# Changing a nanobody against a Penicillium defective in cullin neddylation protein

Target, the Penicillium defective in cullin neddylation protein (possibly one domain of it): MQAHAKLLRERIPQDPSLFRRVYRYAFPLSRMQGQRNLQFEIAAEQWRLFFTTDHGGVAWNTATTPWLDWWIEFLEERGKKPVNKDLWEQVEVFMRKSLEDEEMGWWSPDGAWPGALDDFVAWVQAKRGKESEMEVE

Starting nanobody: QVKLQESGGGLVQPGGSLRLSCASSVPASSFIFMGWYRQAPGKQRELVAGIFFYGLTNYADSVKGRFTISRDDAKNTVFLQMNSLTTEDTAVYYCNALEATPDSLDSYWGQGTQVTVSS

Computed backbone of the complex, before any changes:
Amino acid sequence: MQAHAKLLRERIPQDPSLFRRVYRYAFPLSRMQGQRNLQFEIAAEQWRLFFTTDHGGVAWNTATTPWLDWWIEFLEERGKKPVNKDLWEQVEVFMRKSLEDEEMGWWSPDGAWPGALDDFVAWVQAKRGKESEMEVE
Amino acid sequence: QVKLQESGGGLVQPGGSLRLSCASSVPASSFIFMGWYRQAPGKQRELVAGIFFYGLTNYADSVKGRFTISRDDAKNTVFLQMNSLTTEDTAVYYCNALEATPDSLDSYWGQGTQVTVSS
């Protein structure tokens, strides 16, 4: 491993502005020629790299909530739809807020989130409700 | 100043192979992305293959399985191994590198190397 490449992998997770710039530029670089949107499979592969620490990303899965795994599972259940630019960019914003407050006190239905993320919040709340019922029983 | 120099182009018969090289005047690990683009006469330049700083590669559908991008940071060089070439691969191939700073994304290009696939 080259020393300079290792430093980039260390710098990106420590600098949110640098992370965001690299993350946002990955969208046009990963699109198929002539497509406005990113295919689901490509987006999922990129999210697994950006939202884990193995390759210089930021971990989104936490000890209490497997956010990345749940996001991918949710999108698979939703039909693996193509990912537009706004959703791509807002997933990183959502990731940061979810890590600050995993109970999602920062979210409201009046917010300006893409519909897929509003639906994901409802999906997470339902998933947590089911897990609580299982633990009691 | 960042300079990118392509080499390895030339004339090859269908089914043949070529290996393109792109040498950087600065450490190749300085770039968040390096890629190969190509432009055939009368067509728009298109991304052929790219490699991100974390090692993920992507490829145009037309070259997937036939072309391989790799990089050697010790030599400050990115490579494009091109196998099973067809006449549709004839183009000028350009090396591209992207540098991210807190304020901008700076793009650098080589002058290009001609690849001609002809019987």
């Amino acid at each position: 491993m080259q020393a300079h490449a290792k430093l980039l992998r260390e710098r990106i997770p420590q600098d949110p502005s640098l992370f965001r710039r690299v993350y946002r530029y990955a969208f046009p670089l990963s699109r198929m020629q002539g497509q406005r949107n990113l295919q689901f499979e490509i987006a999922a592969e990129q999210w697994r790299l950006f939202f884990t620490t193995d390759h210089g990303g930021v971990a989104w899965n936490t000890a209490t909530t497997p956010w990345l795994d749940w996001w991918i599972e949710f999108l698979e259940e939703r039909g693996k739809k193509p990912v537009n630019k706004d959703l791509w960019e807002q997933v990183e914003v959502f990731m940061r807020k979810s890590l600050e407050d995993e109970e999602m006190g920062w979210w409201s239905p009046d917010g300006a989130w893409p519909g897929a993320l509003d639906d994901f919040v409802a999906w997470v709340q339902a998933k947590r409700g089911k897990e609580s019922e299982m633990e009691v029983e | 100043q960042v300079k990118l120099q392509e080499s390895g182009g030339g004339l090859v018969q269908p089914g043949g192979s070529l290996r393109l090289s792109c040498a950087s005047s600065v450490p190749a690990s300085s770039f968040i992305f390096m890629g190969w683009y190509r432009q055939a006469p009368g067509k728009q330049r298109e991304l052929v293959a790219g490699i991100f700083f974390y090692g993920l590669t992507n490829y145009a559908d037309s070259v997937k399985g036939r072309f391989t991008i790799s990089r050697d940071d010790a030599k400050n060089t990115v490579f494009l191994q091109m196998n099973s070439l067809t006449t549709e691969d004839t183009a000028v191939y350009y090396c591209n590198a992207l540098e991210a700073t807190p304020d901008s994304l700076d793009s650098y290009w080589g002058q290009g190397t001609q690849v001609t696939v002809s019987s």

The site is a largely helical surface where the target's L8, I12, V22, Y25, A26, L29, L49 and F50 offer hydrophobic contact, alongside the polar R9, R21, E45 and Q46. All three of the nanobody's CDR loops reach it. Numbering is sequential along each chain and follows no antibody scheme.

The structures are models, so every effect on binding is a prediction rather than a measurement. In each round, a script changes the template, meaning the best design so far, and the variant is compared with it.

## Round 1: S30A

The binder's S30, in CDR1, only grazes the target's H4 and L8. With S30A, predicted binding holds about steady. Alanine makes no lasting contact, and the binder's L105 slips off the target's R21. The serine hydroxyl probably contributes little, and the starting design remains the template.

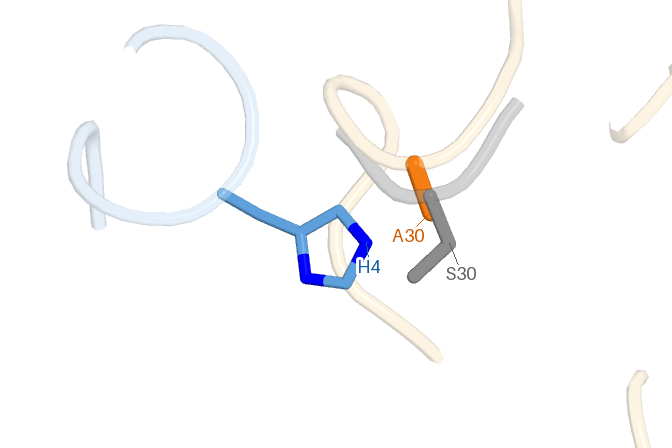
S30A beside the target's H4, with the old side chain in gray, the new one in orange and the target in blue. The close-ups each come from a single predicted structure, whose polar contacts are dashed; some don't hold up in repeat predictions, and the text doesn't count them.

## Round 2: F31I and N58G

F31 in CDR1 brushes the target's L8, while N58 in CDR2 hydrogen-bonds to the backbone of the target's L29. Once both changes are in place, the binder is predicted to hold the target more loosely. The model cannot place this variant reliably, so its contacts are unknown. Glycine has no side chain to make that hydrogen bond and may loosen CDR2, but F31I could equally be responsible. Neither change is kept.

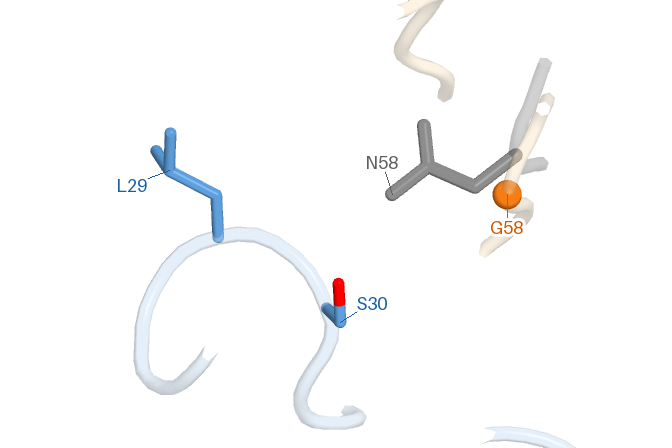
N58G with the target's L29 and S30.

## Round 3: Y54H

Y54 in CDR2 hydrogen-bonds to the target's Q46 and lies against its L49, F50 and H55. The model says Y54H greatly strengthens the interface.

Histidine keeps all those contacts, and the main differences appear next door. The binder's F53 reaches the target's F50 and G56 and trades its packing against R9 for a backbone hydrogen bond to it. Farther off, the binder's L105 leaves the target's R21. A plausible reading is that the smaller ring still serves Q46 while letting CDR2 seat better. Y54H joins the template.

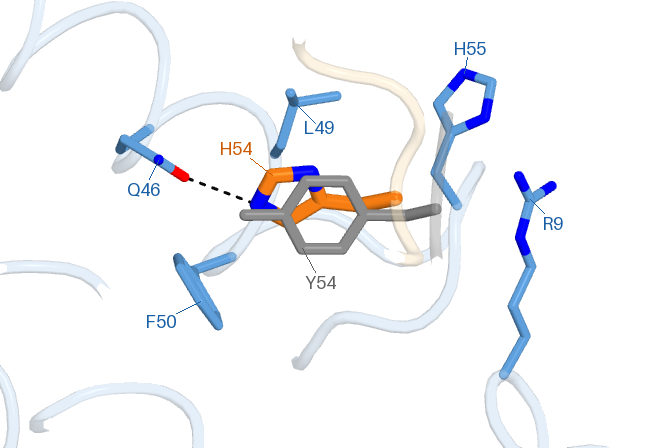
Y54H with the target's R9, Q46, L49, F50 and H55.

## Round 4: F33K and L98N

F33 in CDR1 rests on the target's L29, and L98 in CDR3 touches both Y25 and L29. Evaluated together, F33K and L98N help predicted binding.

Lysine stays against L29 and adds a hydrogen bond to its backbone, a job suited to a greasy stem with an amine tip. Asparagine keeps L29 but gives up Y25. The pose also shifts: the binder's I32 gains the target's Y25 and L29, and F52 gains the target's S30. Meanwhile, F53 loses its R9 hydrogen bond and G56 contact, and H54 leaves the target's H55. The gain may come from the new bond or the reseating, and it belongs to the pair. Both changes are carried forward.

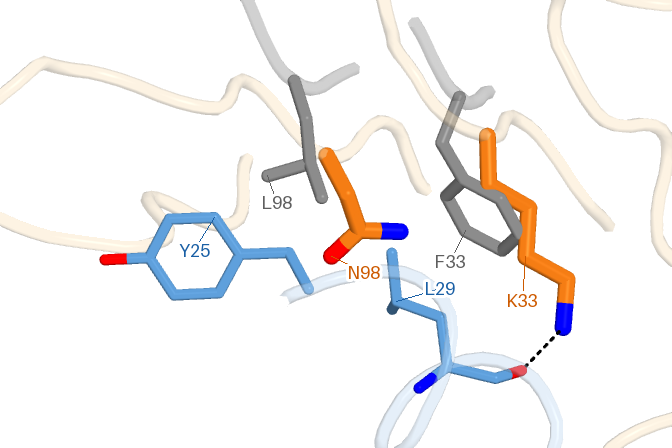
F33K and L98N with the target's Y25 and L29.

## Round 5: F31W and F53L

The binder's F31 still only skims the target's L8, whereas F53 nestles among L8, R9, I12, V22 and F50. Introducing F31W and F53L sharply lowers predicted affinity. No trustworthy binding mode emerges. Leucine may be too small to span that hydrophobic patch, or tryptophan too bulky for CDR1, and this round cannot separate the two. The template stands.

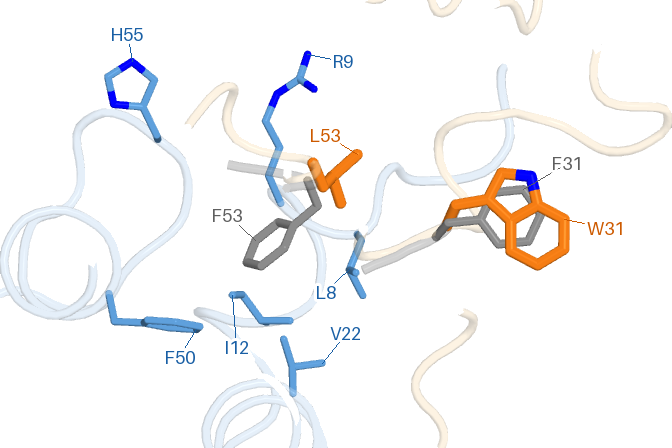
F31W and F53L laid onto the template's pose, with the target's L8, R9, I12, V22, F50 and H55.

## Round 6: I32L and A100V

I32 in CDR1 contacts the target's V22, Y25 and L29, and A100 in CDR3 touches Y25. With I32L and A100V, predicted binding improves.

Leucine keeps Y25 and L29 but releases V22, while valine spreads across R21, V22 and Y25. The binder's H54 also regains the target's H55. The two loops seem to share this helical face more effectively, with valine's extra methyl groups covering surface that alanine cannot reach. Neither change is tested alone, and both enter the template.

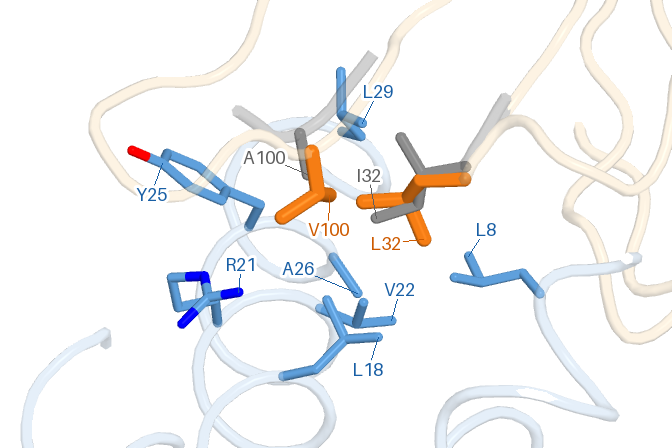
I32L and A100V with the target's L8, L18, R21, V22, Y25, A26 and L29.

## Round 7: T101R

T101 in CDR3 uses its backbone to hydrogen-bond to the target's R21. Once T101R is made, the binder is expected to bind much as before. The bond disappears and the new arginine makes only glancing contact with R21, which suggests this bond is dispensable. The template keeps threonine.

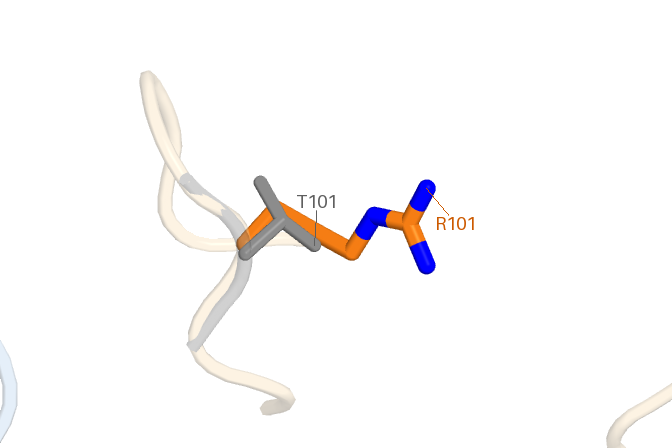
T101R, with no target residue close enough to be drawn.

## Round 8: F53Y

The binder's F53 now sits among the target's L8, I12, V22 and F50. The model says F53Y leaves the interface about as strong as it was. Tyrosine retains those partners and adds R9, and the binder's framework residue D73 picks up the target's L7. The ring probably does the work, with the hydroxyl tolerated but unrewarded. Phenylalanine stays.

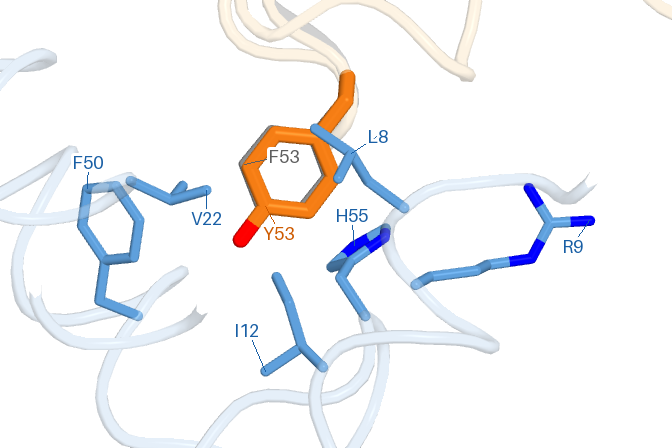
F53Y with the target's L8, R9, I12, V22, F50 and H55.

## Round 9: F52Y

F52 in CDR2 lies against the target's A26, L29 and S30. Evaluated alone, F52Y hurts predicted binding.

Tyrosine hydrogen-bonds to the backbone of the target's L29 and S30 and to the S30 side chain, but the original packing is gone. The binder's H54 loses the target's H55, and its R71 comes near the target's like-charged R9. Hydrogen bonds seem a poor trade for a snug nonpolar fit here, perhaps because the hydroxyl must shed water and displace the ring to make them. The change is dropped.

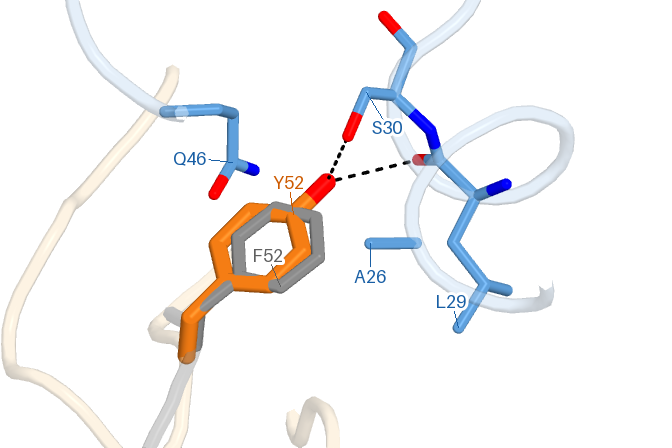
F52Y with the target's A26, L29, S30 and Q46.

## Round 10: F52Y and S104I

The same F52, resting on the target's A26, L29 and S30, changes along with CDR3's S104, which hardly reaches the target's Y25. Introducing F52Y and S104I lowers predicted affinity a great deal.

Tyrosine again swaps packing for hydrogen bonds, and isoleucine stays marginal to Y25. The binder's T101 loses its bond to the target's R21, while its S29 and S30 gain bonds to R11 and its S29 touches A5. The loss exceeds that of F52Y alone, so S104I seems to add a cost in this setting, though its own contacts do not show why. Neither is retained.

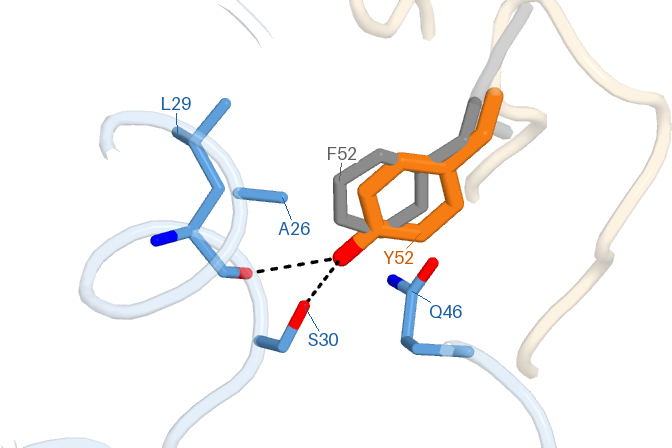
F52Y in the paired variant, with the target's A26, L29, S30 and Q46.

## Round 11: F53Y and S104N

The binder's F53 contacts the target's L8, I12, V22 and F50, and S104 sits at the fringe of Y25. With F53Y and S104N, predicted binding hardly moves. Tyrosine keeps the same partners and asparagine remains peripheral, consistent with either aromatic ring serving at position 53. The template is unchanged.

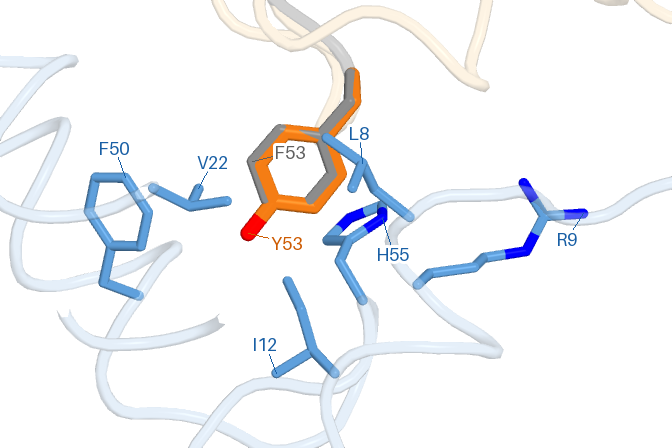
F53Y with the target's L8, R9, I12, V22, F50 and H55.

## Round 12: F52L

This change again concerns the binder's ring against the target's A26, L29 and S30. Once F52L is in place, the binder is predicted to bind far more loosely.

Leucine only brushes the target's S30 and Q46. The binder's H54 loses the target's H55, and T101 loses its bond to R21. Hydrophobicity alone is apparently not enough: taken with F52Y, this suggests the spot needs a flat ring with a nonpolar tip. F52 stays.

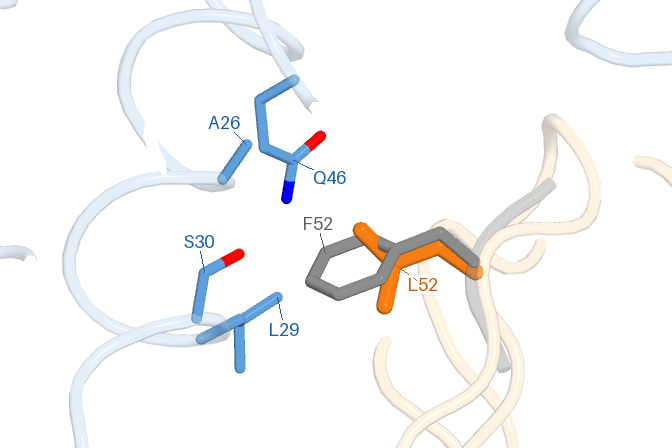
F52L with the target's A26, L29, S30 and Q46.

## Round 13: F53L and P102E

The binder's F53 spans the target's L8, I12, V22 and F50, while P102 in CDR3 just grazes R21. The model says F53L with P102E greatly weakens the interface.

Leucine touches L8 and R9, with a backbone hydrogen bond to R9, but abandons I12, V22 and F50. Glutamate scarcely engages R21 despite the opposite charge. The binder's L32 picks up the target's V22, but its S29 loses a backbone bond to L8, H54 leaves H55, and T101 lets go of R21. F53L is the likelier cause, since it also features in round 5, though it is never tested alone. Both changes are discarded.

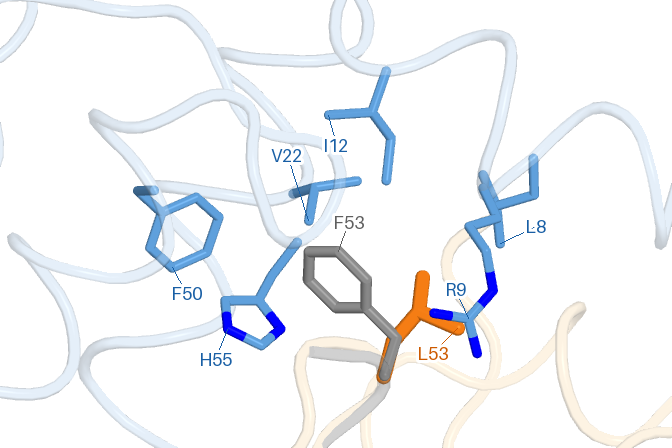
F53L with the target's L8, R9, I12, V22, F50 and H55.

## Round 14: H54I and D103G

The binder's H54 hydrogen-bonds to the target's Q46 and contacts L49, F50 and H55. D103 in CDR3 lightly touches the target's Y25. Evaluated together, H54I and D103G badly hurt predicted binding.

Isoleucine keeps the packing but cannot make the Q46 bond, and the binder's R71 approaches the target's R9, positive against positive. Glycine only skims R21 and Y25. The missing bond is a reasonable suspect, although a more flexible CDR3 could contribute. The template stands.

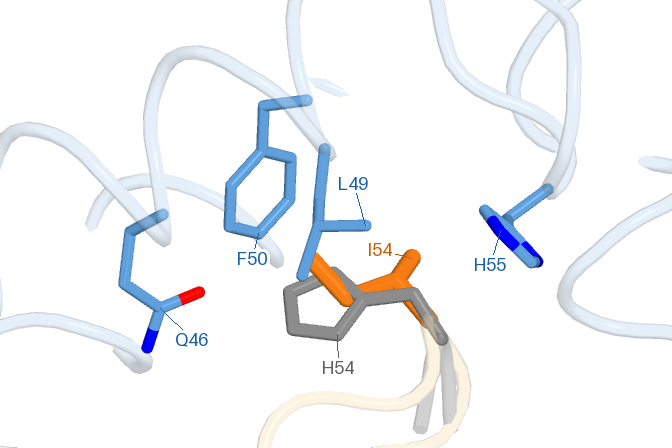
H54I with the target's Q46, L49, F50 and H55.

## Round 15: P102W

The binder's P102 makes only slight contact with the target's R21. Introducing P102W leaves predicted affinity about where it was. The new residue hydrogen-bonds to R21 through its backbone, but the large ring finds no packing partner, which probably explains the indifference. Proline is kept.

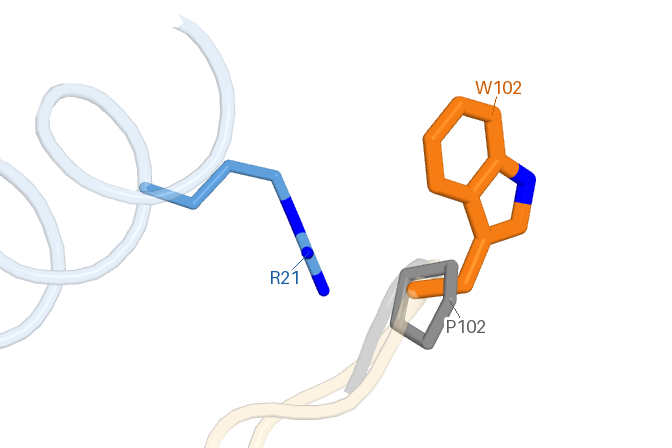
P102W beside the target's R21.

## Round 16: P102E and S104F

The binder's P102 and S104 lie at the margins of the target's R21 and Y25, respectively. With P102E and S104F, predicted binding holds roughly steady.

Both new residues remain marginal. The binder's S30 and E99 gain contact with the target's H4, E99 through a hydrogen bond as well, to no evident benefit. The tolerance of P102E here points further toward F53L as the cause of the loss in round 13. Neither change is taken up.

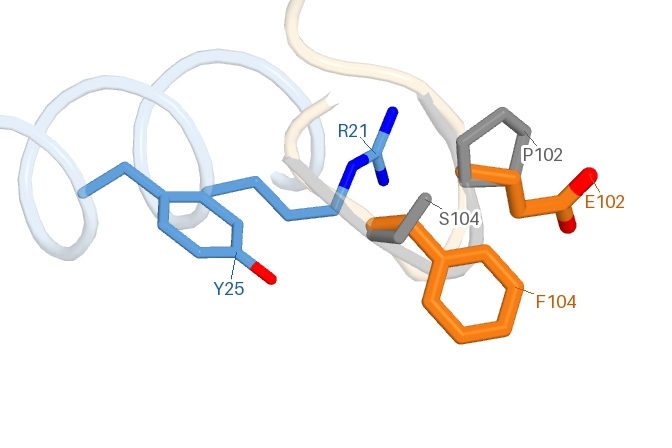
P102E and S104F with the target's R21 and Y25.

## Round 17: S29R and L56I

S29 in CDR1 touches the target's L7 and makes a backbone-to-backbone hydrogen bond with L8. L56 in CDR2 lies along the target's E45, Q46 and L49. Once S29R and L56I are made, the binder is expected to bind more loosely.

Arginine keeps the backbone bond but loses L7, and isoleucine retains leucine's partners. A long, charged side chain may suit position 29 poorly, though a subtler misfit of isoleucine cannot be excluded. Both are dropped.

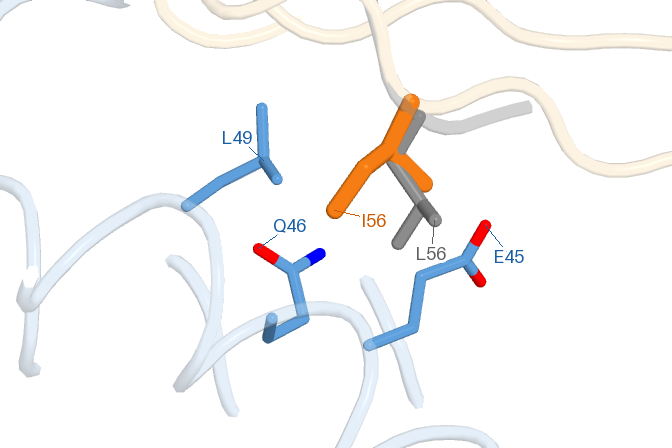
L56I with the target's E45, Q46 and L49.

## The resulting design

The best design is the template from round 6, carrying I32L, F33K, Y54H, L98N and A100V. It is predicted to bind far better than the starting nanobody, and its interface is modelled with confidence.

Final sequence: QVKLQESGGGLVQPGGSLRLSCASSVPASSFLKMGWYRQAPGKQRELVAGIFFHGLTNYADSVKGRFTISRDDAKNTVFLQMNSLTTEDTAVYYCNANEVTPDSLDSYWGQGTQVTVSS

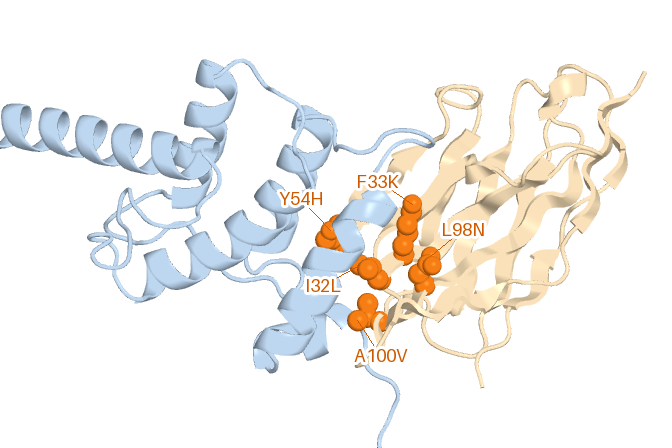
The whole final complex, with the target in pale blue, the binder in pale orange and the side chains that differ from the start as orange spheres.

## What this target wants from a binder

The predictions put most of the weight on the binder's CDR2. They favor phenylalanine at 52, against the target's A26, L29 and S30, and phenylalanine or tyrosine at 53, spanning L8, I12, V22 and F50. At 54 they favor histidine, a compact polar ring that bonds to Q46 while lying against L49, F50 and H55.

Along the target's R21 to L29 stretch, they favor two pairs of binder residues: the modest hydrophobes L32 and V100, covering the surface around Y25, and K33 with N98, where lysine reaches the backbone of L29. Binder positions 30, 101 and 102 look tolerant but offer no gain in the variants tried.

The predictions argue most directly against tyrosine or leucine at 52. With less certainty, because the changes come in pairs, they disfavor leucine at 53, isoleucine at 54 or 104, and the combinations F31I with N58G and S29R with L56I. Overall, they favor well-fitted rings, and added hydrogen bonds only where the packing survives.